# Side-chain swaps in an antibody Fv against a Rhizobium RelE/ParE family toxin

The target was a RelE/ParE family toxin from a type II toxin-antitoxin system of an unclassified Rhizobium, and the sequence used may be one domain of the protein. The site was a mostly helical surface, with a few strand residues contributing.

Target sequence: MKDGWTFSYSETALRGLASIYRYIAEQNPDAASRFIVDIDHKISALAHNKVRGAPRDWLHQGLRVFPYKERCIYFIAQHHQIRVIRVLHGRQNVTPDMFAPNAED

Starting Fv: VH: EVQLVESGGGLVQPGGSLKLSCAASGFTFSDVAVHWVRQASGKGLEWVGRITTKANNYATAYAASMRGRLTISRDDSKNTAFLQMNSLKSDDTAMYYCVIGLPEEPYQWGQGTLVTVSS VL: DIVMTQSPLSLSVTPGEPASISCRSSQSLAHRYLPMLLEWYLQKPGQSPQPLIYLASIRASGVPDRFSGSGSGTDFTLKIIRVEAEDAGTYYCMQFLQYPLTFGQGTRLEIK

This is the structural model for those sequences.
Amino acid sequence: MKDGWTFSYSETALRGLASIYRYIAEQNPDAASRFIVDIDHKISALAHNKVRGAPRDWLHQGLRVFPYKERCIYFIAQHHQIRVIRVLHGRQNVTPDMFAPNAED
Amino acid sequence: EVQLVESGGGLVQPGGSLKLSCAASGFTFSDVAVHWVRQASGKGLEWVGRITTKANNYATAYAASMRGRLTISRDDSKNTAFLQMNSLKSDDTAMYYCVIGLPEEPYQWGQGTLVTVSS
Amino acid sequence: DIVMTQSPLSLSVTPGEPASISCRSSQSLAHRYLPMLLEWYLQKPGQSPQPLIYLASIRASGVPDRFSGSGSGTDFTLKIIRVEAEDAGTYYCMQFLQYPLTFGQGTRLEIK
């Protein structure tokens, strides 16, 4: 068995990342691709190294955050897996409803 | 509700020009890029170009097949995008759609306006 | 340009039976499964294309749960569990990884 954790993206995280991708790609498709690769590589490294992040339980039980460049990666770590819930700008105001799981997530 | 209404289609002779409009409502028009996609009768879909927002300096991109013959513009005060087509050829005959992508949503399409290029 | 190839190009299905449509891209639409920059559309006769599946697997608003999408990298599948008469039309996949945005050739679904 490999020693690192696995990871996955919530539906909400995927929609947000695709939205950021489209925005960057309107001006610079190569920069948009680098953003996606960079974020994915960072999340893979968080899972591989079992990074716990800082707690954000007041937003959602078990929620954690890891700052990366100008963004914050919000995730839940359980059962040897990181589940990414959202990737948001670091100065963005956050509320608990932004992290409530949808039935289909 | 999001609405996109294309207009300005019609019959034009080869070599002629036509200006299409896309009137938008139900969202903040100035925040999204506007794409144009066409479909010849009984055929597939072809992206023809797009214009970005003010934040991205209204930059445009065009499909190679249409390069030099199209100008895409927008007037954010009127919630309207435009597609100016010049030097039209018979194979430009198609339904033309405007298409937008709202944050975190799939692309949404208008109803289309028909352009017919015929002698 | 990214070439999108659909199969089959035409499909005739008995009501209540399943249908499956394949879409293949000439290059990966994913960066380690994130995100799958592919959409599916249904164009009913006489109508404009309507979004069906976003990001390869997320149903658009109002789309029945009999529709599902799957796949990653270069190979994508749209499935309909129990085809209904209203599902008739032409299905397109589209990539939005890079410009120009490109579409598959379309798959015409007819109901027997």

Residues are numbered sequentially along each chain, not by an antibody scheme. Binder residues are labelled heavy or light, and all others belong to the target. Every structure and binding outcome here was computed, not measured.

## 1. Heavy Leu102Ile

Heavy Leu102Ile was logged with predicted affinity about unchanged. This CDR-H3 residue hydrogen-bonded to target Arg22 through its backbone, and isoleucine did the same. A main-chain bond need not depend on side-chain branching, which probably explains the tolerance. The swap was not kept.

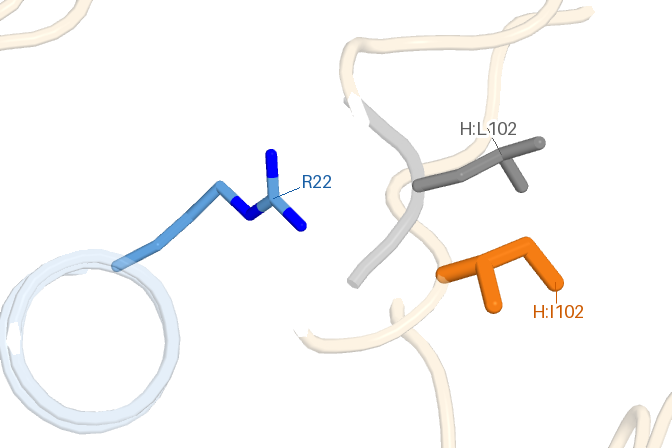
Heavy Leu102Ile beside target Arg22, with the old side chain in gray, the new one in orange and the target in blue. In every panel, a dashed line is a polar contact in that particular model; the text counts only contacts that most of the models share.

## 2. Light Leu37Asp

With light Leu37Asp made, the binder was predicted to bind worse than the starting design. The CDR-L1 position still lay against target Tyr21, but heavy Leu102 and light Phe96 lost their contacts with Arg22, while light Met36 gained others. A carboxylate is probably a poorer partner than leucine for an aromatic ring. Leucine stayed.

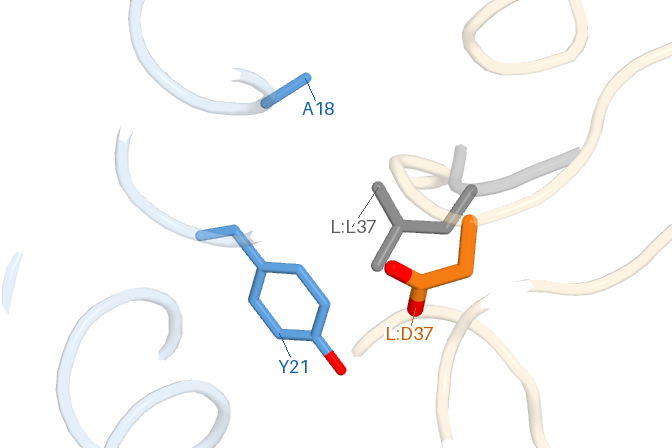
Light Leu37Asp with target Ala18 and Tyr21.

## 3. Heavy Glu104Gly

Taken on its own, heavy Glu104Gly appeared to disfavor binding in the model. The CDR-H3 glutamate had rested against target Arg15 and Gly16 and formed a salt bridge with Arg86. Glycine offered only a backbone hydrogen bond to Ser19. The lost charge pair was the likely cost, perhaps along with a looser loop, and the swap was dropped.

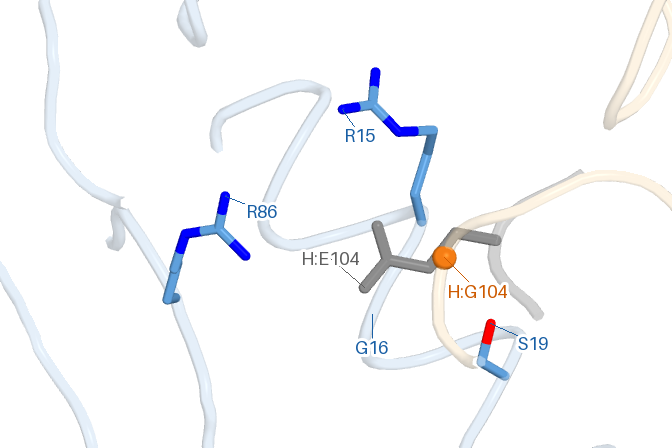
Heavy Glu104Gly with target Arg15, Gly16, Ser19 and Arg86.

## 4. Heavy Asn56Thr

Heavy Asn56Thr was assessed, and its predicted binding resembled that of the best design so far. Threonine kept this CDR-H2 position against target Gln27 but gave up the hydrogen bond to Glu26, suggesting that the asparagine's bond contributed little. The swap was not adopted.

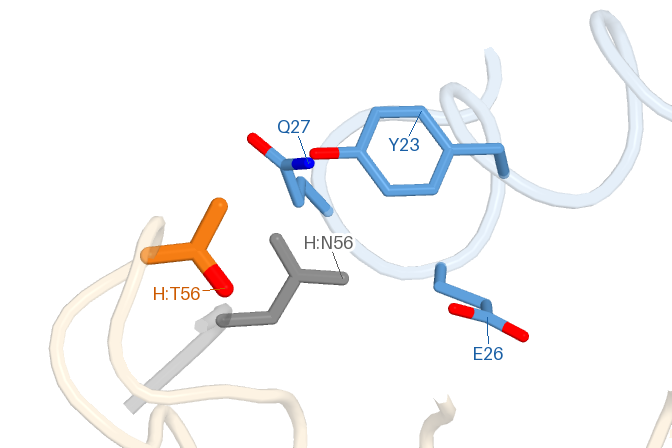
Heavy Asn56Thr with target Tyr23, Glu26 and Gln27.

## 5. Heavy Thr52Asn

The heavy Thr52Asn variant gave a loss in predicted affinity. In CDR-H2, threonine had only grazed target Glu26, and asparagine grazed Glu26 and Gln27, so local contacts did not explain the result. Farther away, light Arg32 lost its salt bridge to Asp40, which may have contributed. Threonine stayed.

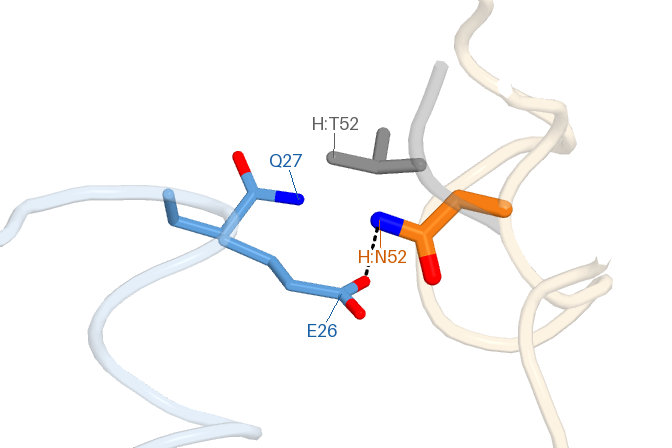
Heavy Thr52Asn with target Glu26 and Gln27.

## 6. Heavy Thr52Tyr/Glu104Ile

Heavy Thr52Tyr/Glu104Ile was logged with predicted affinity sharply worsened. The complex could not be modelled reliably, leaving the new contacts unknown. One swap put a large ring near target Glu26, and the other removed the acid that paired with Arg86. Either could have hurt, and both were discarded.

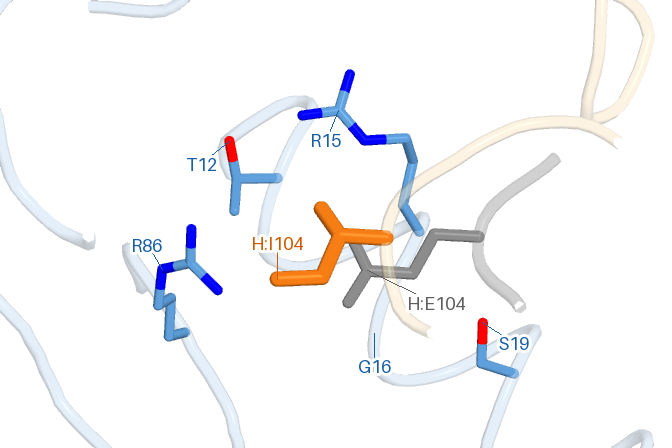
The heavy Glu104Ile swap with target Thr12, Arg15, Gly16, Ser19 and Arg86.

## 7. Heavy Gly101Pro/light His31Phe

With heavy Gly101Pro/light His31Phe made, the binder was expected to bind about equally well. Proline in CDR-H3 met target Arg22 and Glu26, where glycine had hardly reached Arg22. Phenylalanine in CDR-L1 kept the histidine's contacts with Ile36 and Val37 and added Ser33. Packing lost at light Leu34 and light Pro35 may have offset these additions. The starting design remained the best so far.

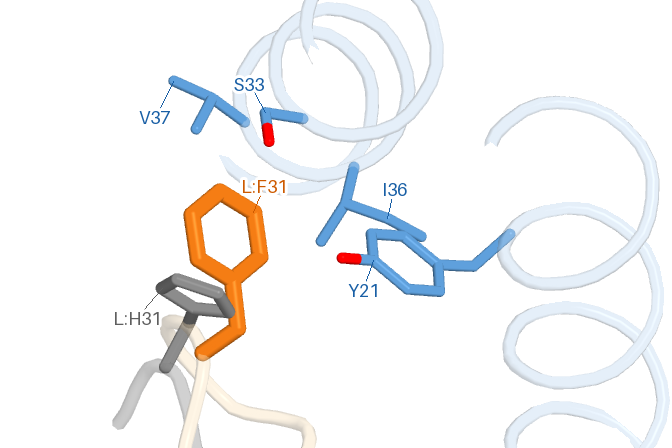
Light His31Phe with target Tyr21, Ser33, Ile36 and Val37, the old binder overlaid on the new pose.

## 8. Light Pro35Leu

By itself, light Pro35Leu appeared to favor binding in the model. The CDR-L1 proline had touched target Leu14 and Ala18, and leucine reached Leu17 and Ile36 as well. The longer side chain probably covered this hydrophobic patch more fully. Nearby, light His31 gained hydrogen bonds to Ser33. The swap was carried forward.

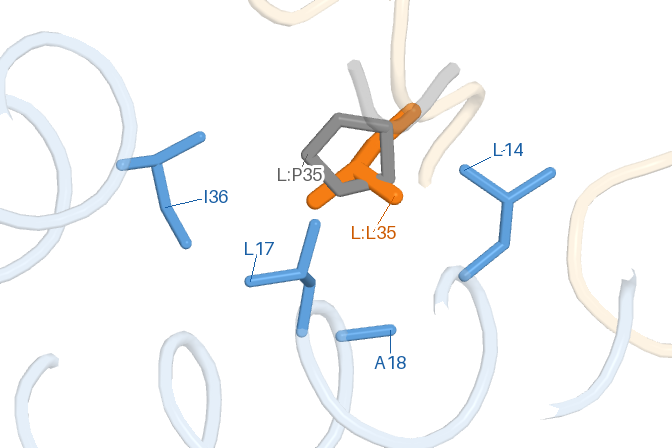
Light Pro35Leu with target Leu14, Leu17, Ala18 and Ile36.

## 9. Light Leu55Ala

Light Leu55Ala was assessed, and the binder was predicted to underperform the best design so far. The CDR-L2 leucine had covered target Leu14, Arg15 and Ala18, whereas alanine scarcely reached Ala18. New polar contacts elsewhere, including a salt bridge from light Glu39 to Arg22, apparently did not repay the lost nonpolar packing. Leucine was retained.

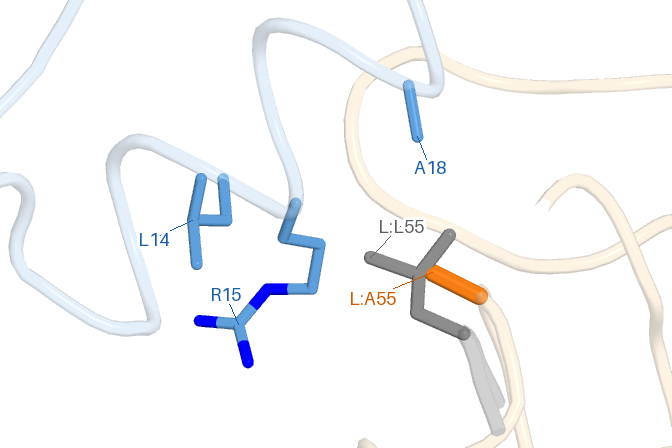
Light Leu55Ala with target Leu14, Arg15 and Ala18.

## 10. Heavy Asn56His

The heavy Asn56His variant gave a gain in predicted affinity. In the best design so far, asparagine had engaged only target Gln27. Histidine lay against Tyr23, Glu26 and Gln27 and hydrogen-bonded to the first two. Its polar ring seemed to offer a reach and surface that both asparagine and threonine lacked. It was carried forward alongside light Leu35.

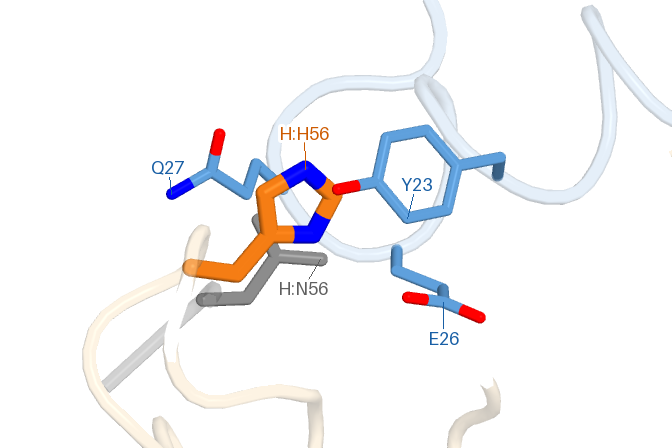
Heavy Asn56His with target Tyr23, Glu26 and Gln27.

## 11. Heavy Glu104Asp/light Leu34Ile

Heavy Glu104Asp/light Leu34Ile was logged with predicted affinity roughly maintained. Aspartate preserved the salt bridge to target Arg86 and the backbone bond to Arg15, and bonded to Gly16 in place of Ser19. Isoleucine in CDR-L1 stayed on Tyr9 and Asp40 but left Leu14. This suggested that charge mattered more than length at heavy position 104. Neither swap was kept.

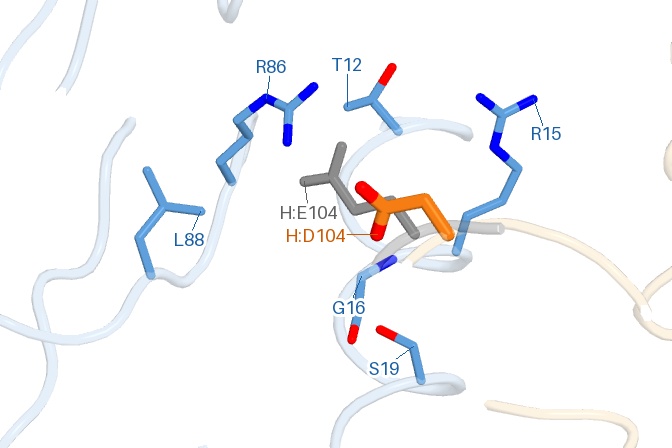
Heavy Glu104Asp among target residues including Arg15, Gly16, Ser19 and Arg86.

## 12. Heavy Ala33Tyr/Glu104Thr

With heavy Ala33Tyr/Glu104Thr made, the binder was predicted to bind far worse. No trustworthy structure of the complex emerged. Tyrosine may have crowded target Glu26, where the small CDR-H1 alanine had sat, and threonine had no charge to offer Arg86. The effects could not be separated, and the pair was dropped.

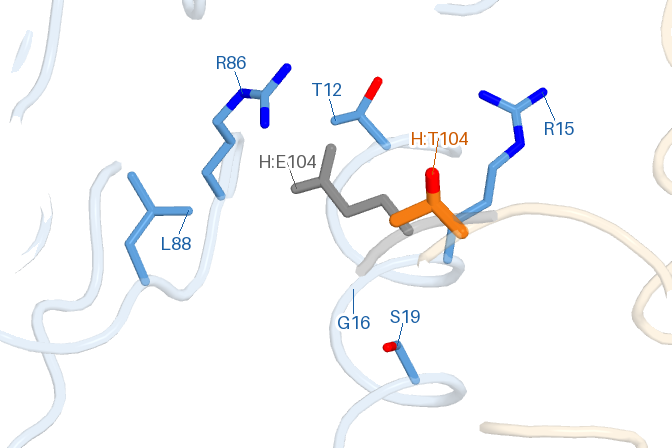
Heavy Glu104Thr among target residues including Arg15, Ser19 and Arg86.

## 13. Light Glu39Trp

Taken alone, light Glu39Trp appeared to disfavor modelled binding strongly. The CDR-L1 glutamate had only brushed target Arg22, and tryptophan found no consistent partner on the target. Heavy His56 also lost its hydrogen bonds to Tyr23 and Glu26. The bulky ring may have disturbed how the two chains sat on the target, besides removing a negative charge near Arg22. Glutamate stayed.

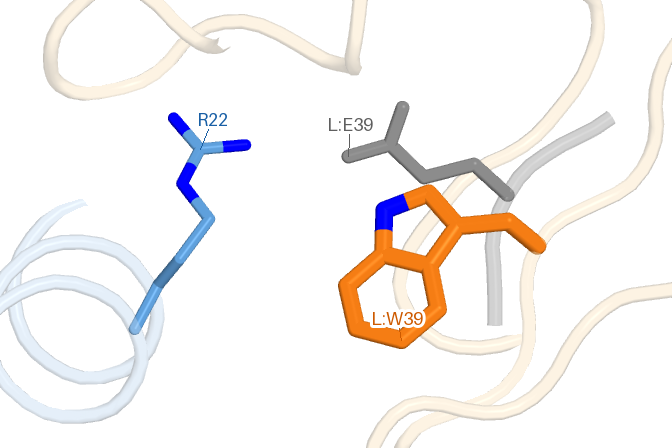
Light Glu39Trp with target Arg22.

## 14. Light Leu35Val

Light Leu35Val was assessed, and its predicted binding fell below that of the best design so far. There, leucine rested on target Leu14 and Leu17, while valine only skimmed Leu17, Ala18 and Ile36. Together with the proline comparison, this suggested that the patch called for reach as well as hydrophobicity. Leucine was kept.

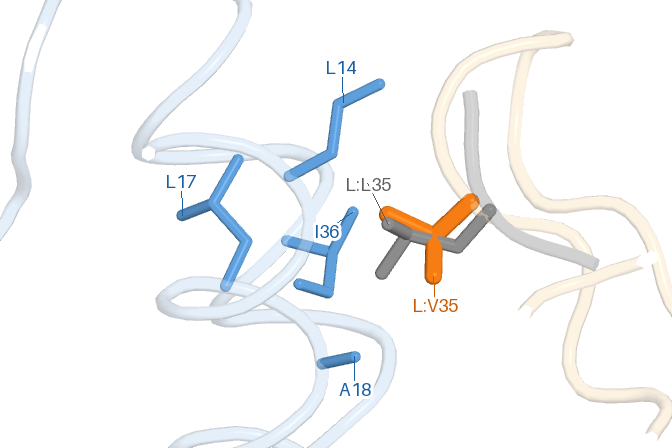
Light Leu35Val with target Leu14, Leu17, Ala18 and Ile36.

## 15. Heavy Glu104Ile/Tyr107Ser

The heavy Glu104Ile/Tyr107Ser variant gave a large loss in predicted affinity. Isoleucine touched target Ala18, but the Arg86 salt bridge and the backbone bonds to Arg15 and Ser19 were gone. Serine, also in CDR-H3, did not replace the tyrosine's contact with Arg22, and heavy Glu105 lost its backbone bond to that arginine. Either swap could have been responsible, and neither was kept.

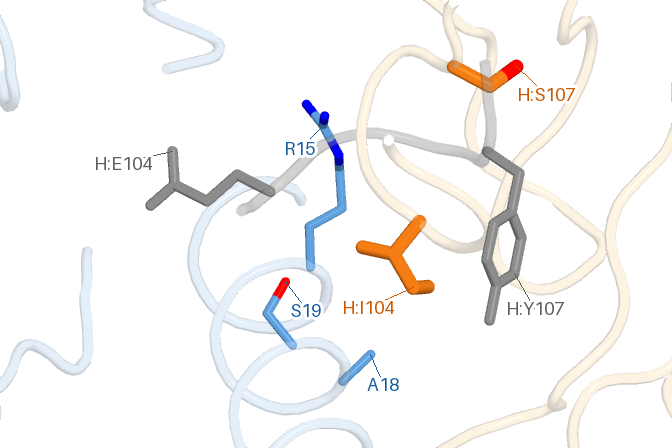
Heavy Glu104Ile/Tyr107Ser with target Arg15, Ala18 and Ser19, the old binder overlaid on the new pose.

## 16. Light His31Leu/Leu97Val

Light His31Leu/Leu97Val was logged with predicted affinity improved. Light Leu31 gave up the histidine's hydrogen bonds to target Ser33 and its contact with Val37, settling against Tyr21, Ser33 and Ile36. Valine in CDR-L3 kept the backbone bond to Tyr21. Better nonpolar packing around that ring was a plausible cause, though neither swap was tested alone. Both were carried forward, despite the loss of the salt bridge from light Arg32 to Asp40.

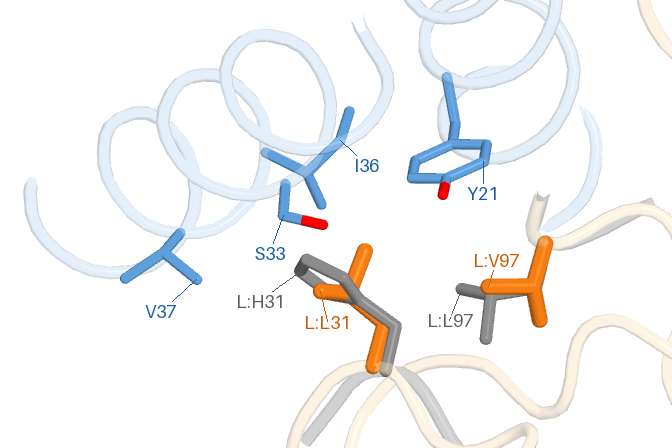
Light His31Leu/Leu97Val with target Tyr21, Ser33, Ile36 and Val37.

## 17. Heavy Gly101Ala

With heavy Gly101Ala made, the binder was expected to bind about as well as the best design so far. Alanine made fuller contact with target Arg22 than glycine had, while heavy Glu104 traded its backbone bond to Ser19 for contact with Gly16. The added methyl group brought no evident benefit and was not kept.

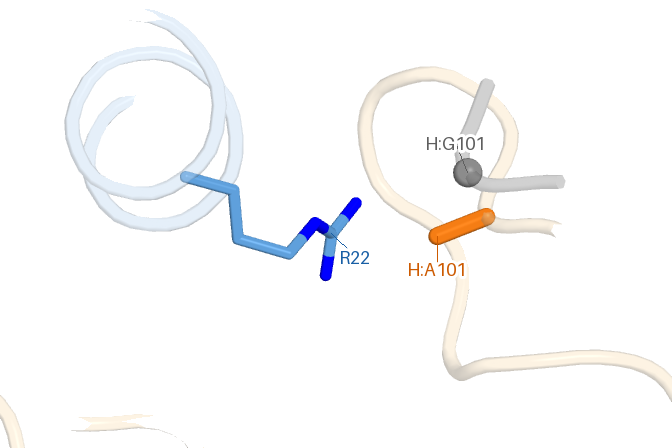
Heavy Gly101Ala with target Arg22.

## The final design

The best design overall came from step 16 and carried heavy Asn56His with light His31Leu/Pro35Leu/Leu97Val. It was predicted to bind far better than the start, and its interface was modelled with confidence.

Final Fv: VH: EVQLVESGGGLVQPGGSLKLSCAASGFTFSDVAVHWVRQASGKGLEWVGRITTKAHNYATAYAASMRGRLTISRDDSKNTAFLQMNSLKSDDTAMYYCVIGLPEEPYQWGQGTLVTVSS VL: DIVMTQSPLSLSVTPGEPASISCRSSQSLALRYLLMLLEWYLQKPGQSPQPLIYLASIRASGVPDRFSGSGSGTDFTLKIIRVEAEDAGTYYCMQFVQYPLTFGQGTRLEIK

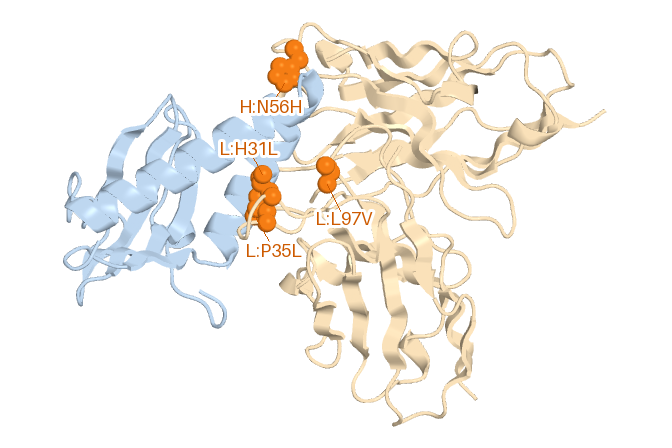
The whole final complex, with the target in pale blue, the binder in pale orange and the side chains changed from the start as orange spheres.

## What this target wants from a binder

The predictions favored nonpolar side chains long enough to cover target Leu14, Leu17 and Ala18. Leucine did better than proline or valine at light 35, and better than alanine at light 55. Around target Tyr21 they preferred leucine to aspartate at light 37, and favored light Leu31 and light Val97 as a pair.

On the polar side, they favored histidine at heavy 56, spanning target Tyr23, Glu26 and Gln27, and an acid at heavy 104 facing Arg86, where aspartate seemed an acceptable substitute for glutamate. Target Arg22 was held by the backbones of heavy Leu102 and heavy Glu105 and by the rings of heavy Tyr107 and light Phe96. Extra contact there from heavy 101 gave no clear gain.

The predictions argued against shortening the leucines at light 35 and light 55, neutralizing heavy 104, or placing tryptophan at light 39 or asparagine at heavy 52. Tyrosine at heavy 33 or heavy 52 and serine at heavy 107 remained only suspect, since each was tried together with loss of the acid at heavy 104.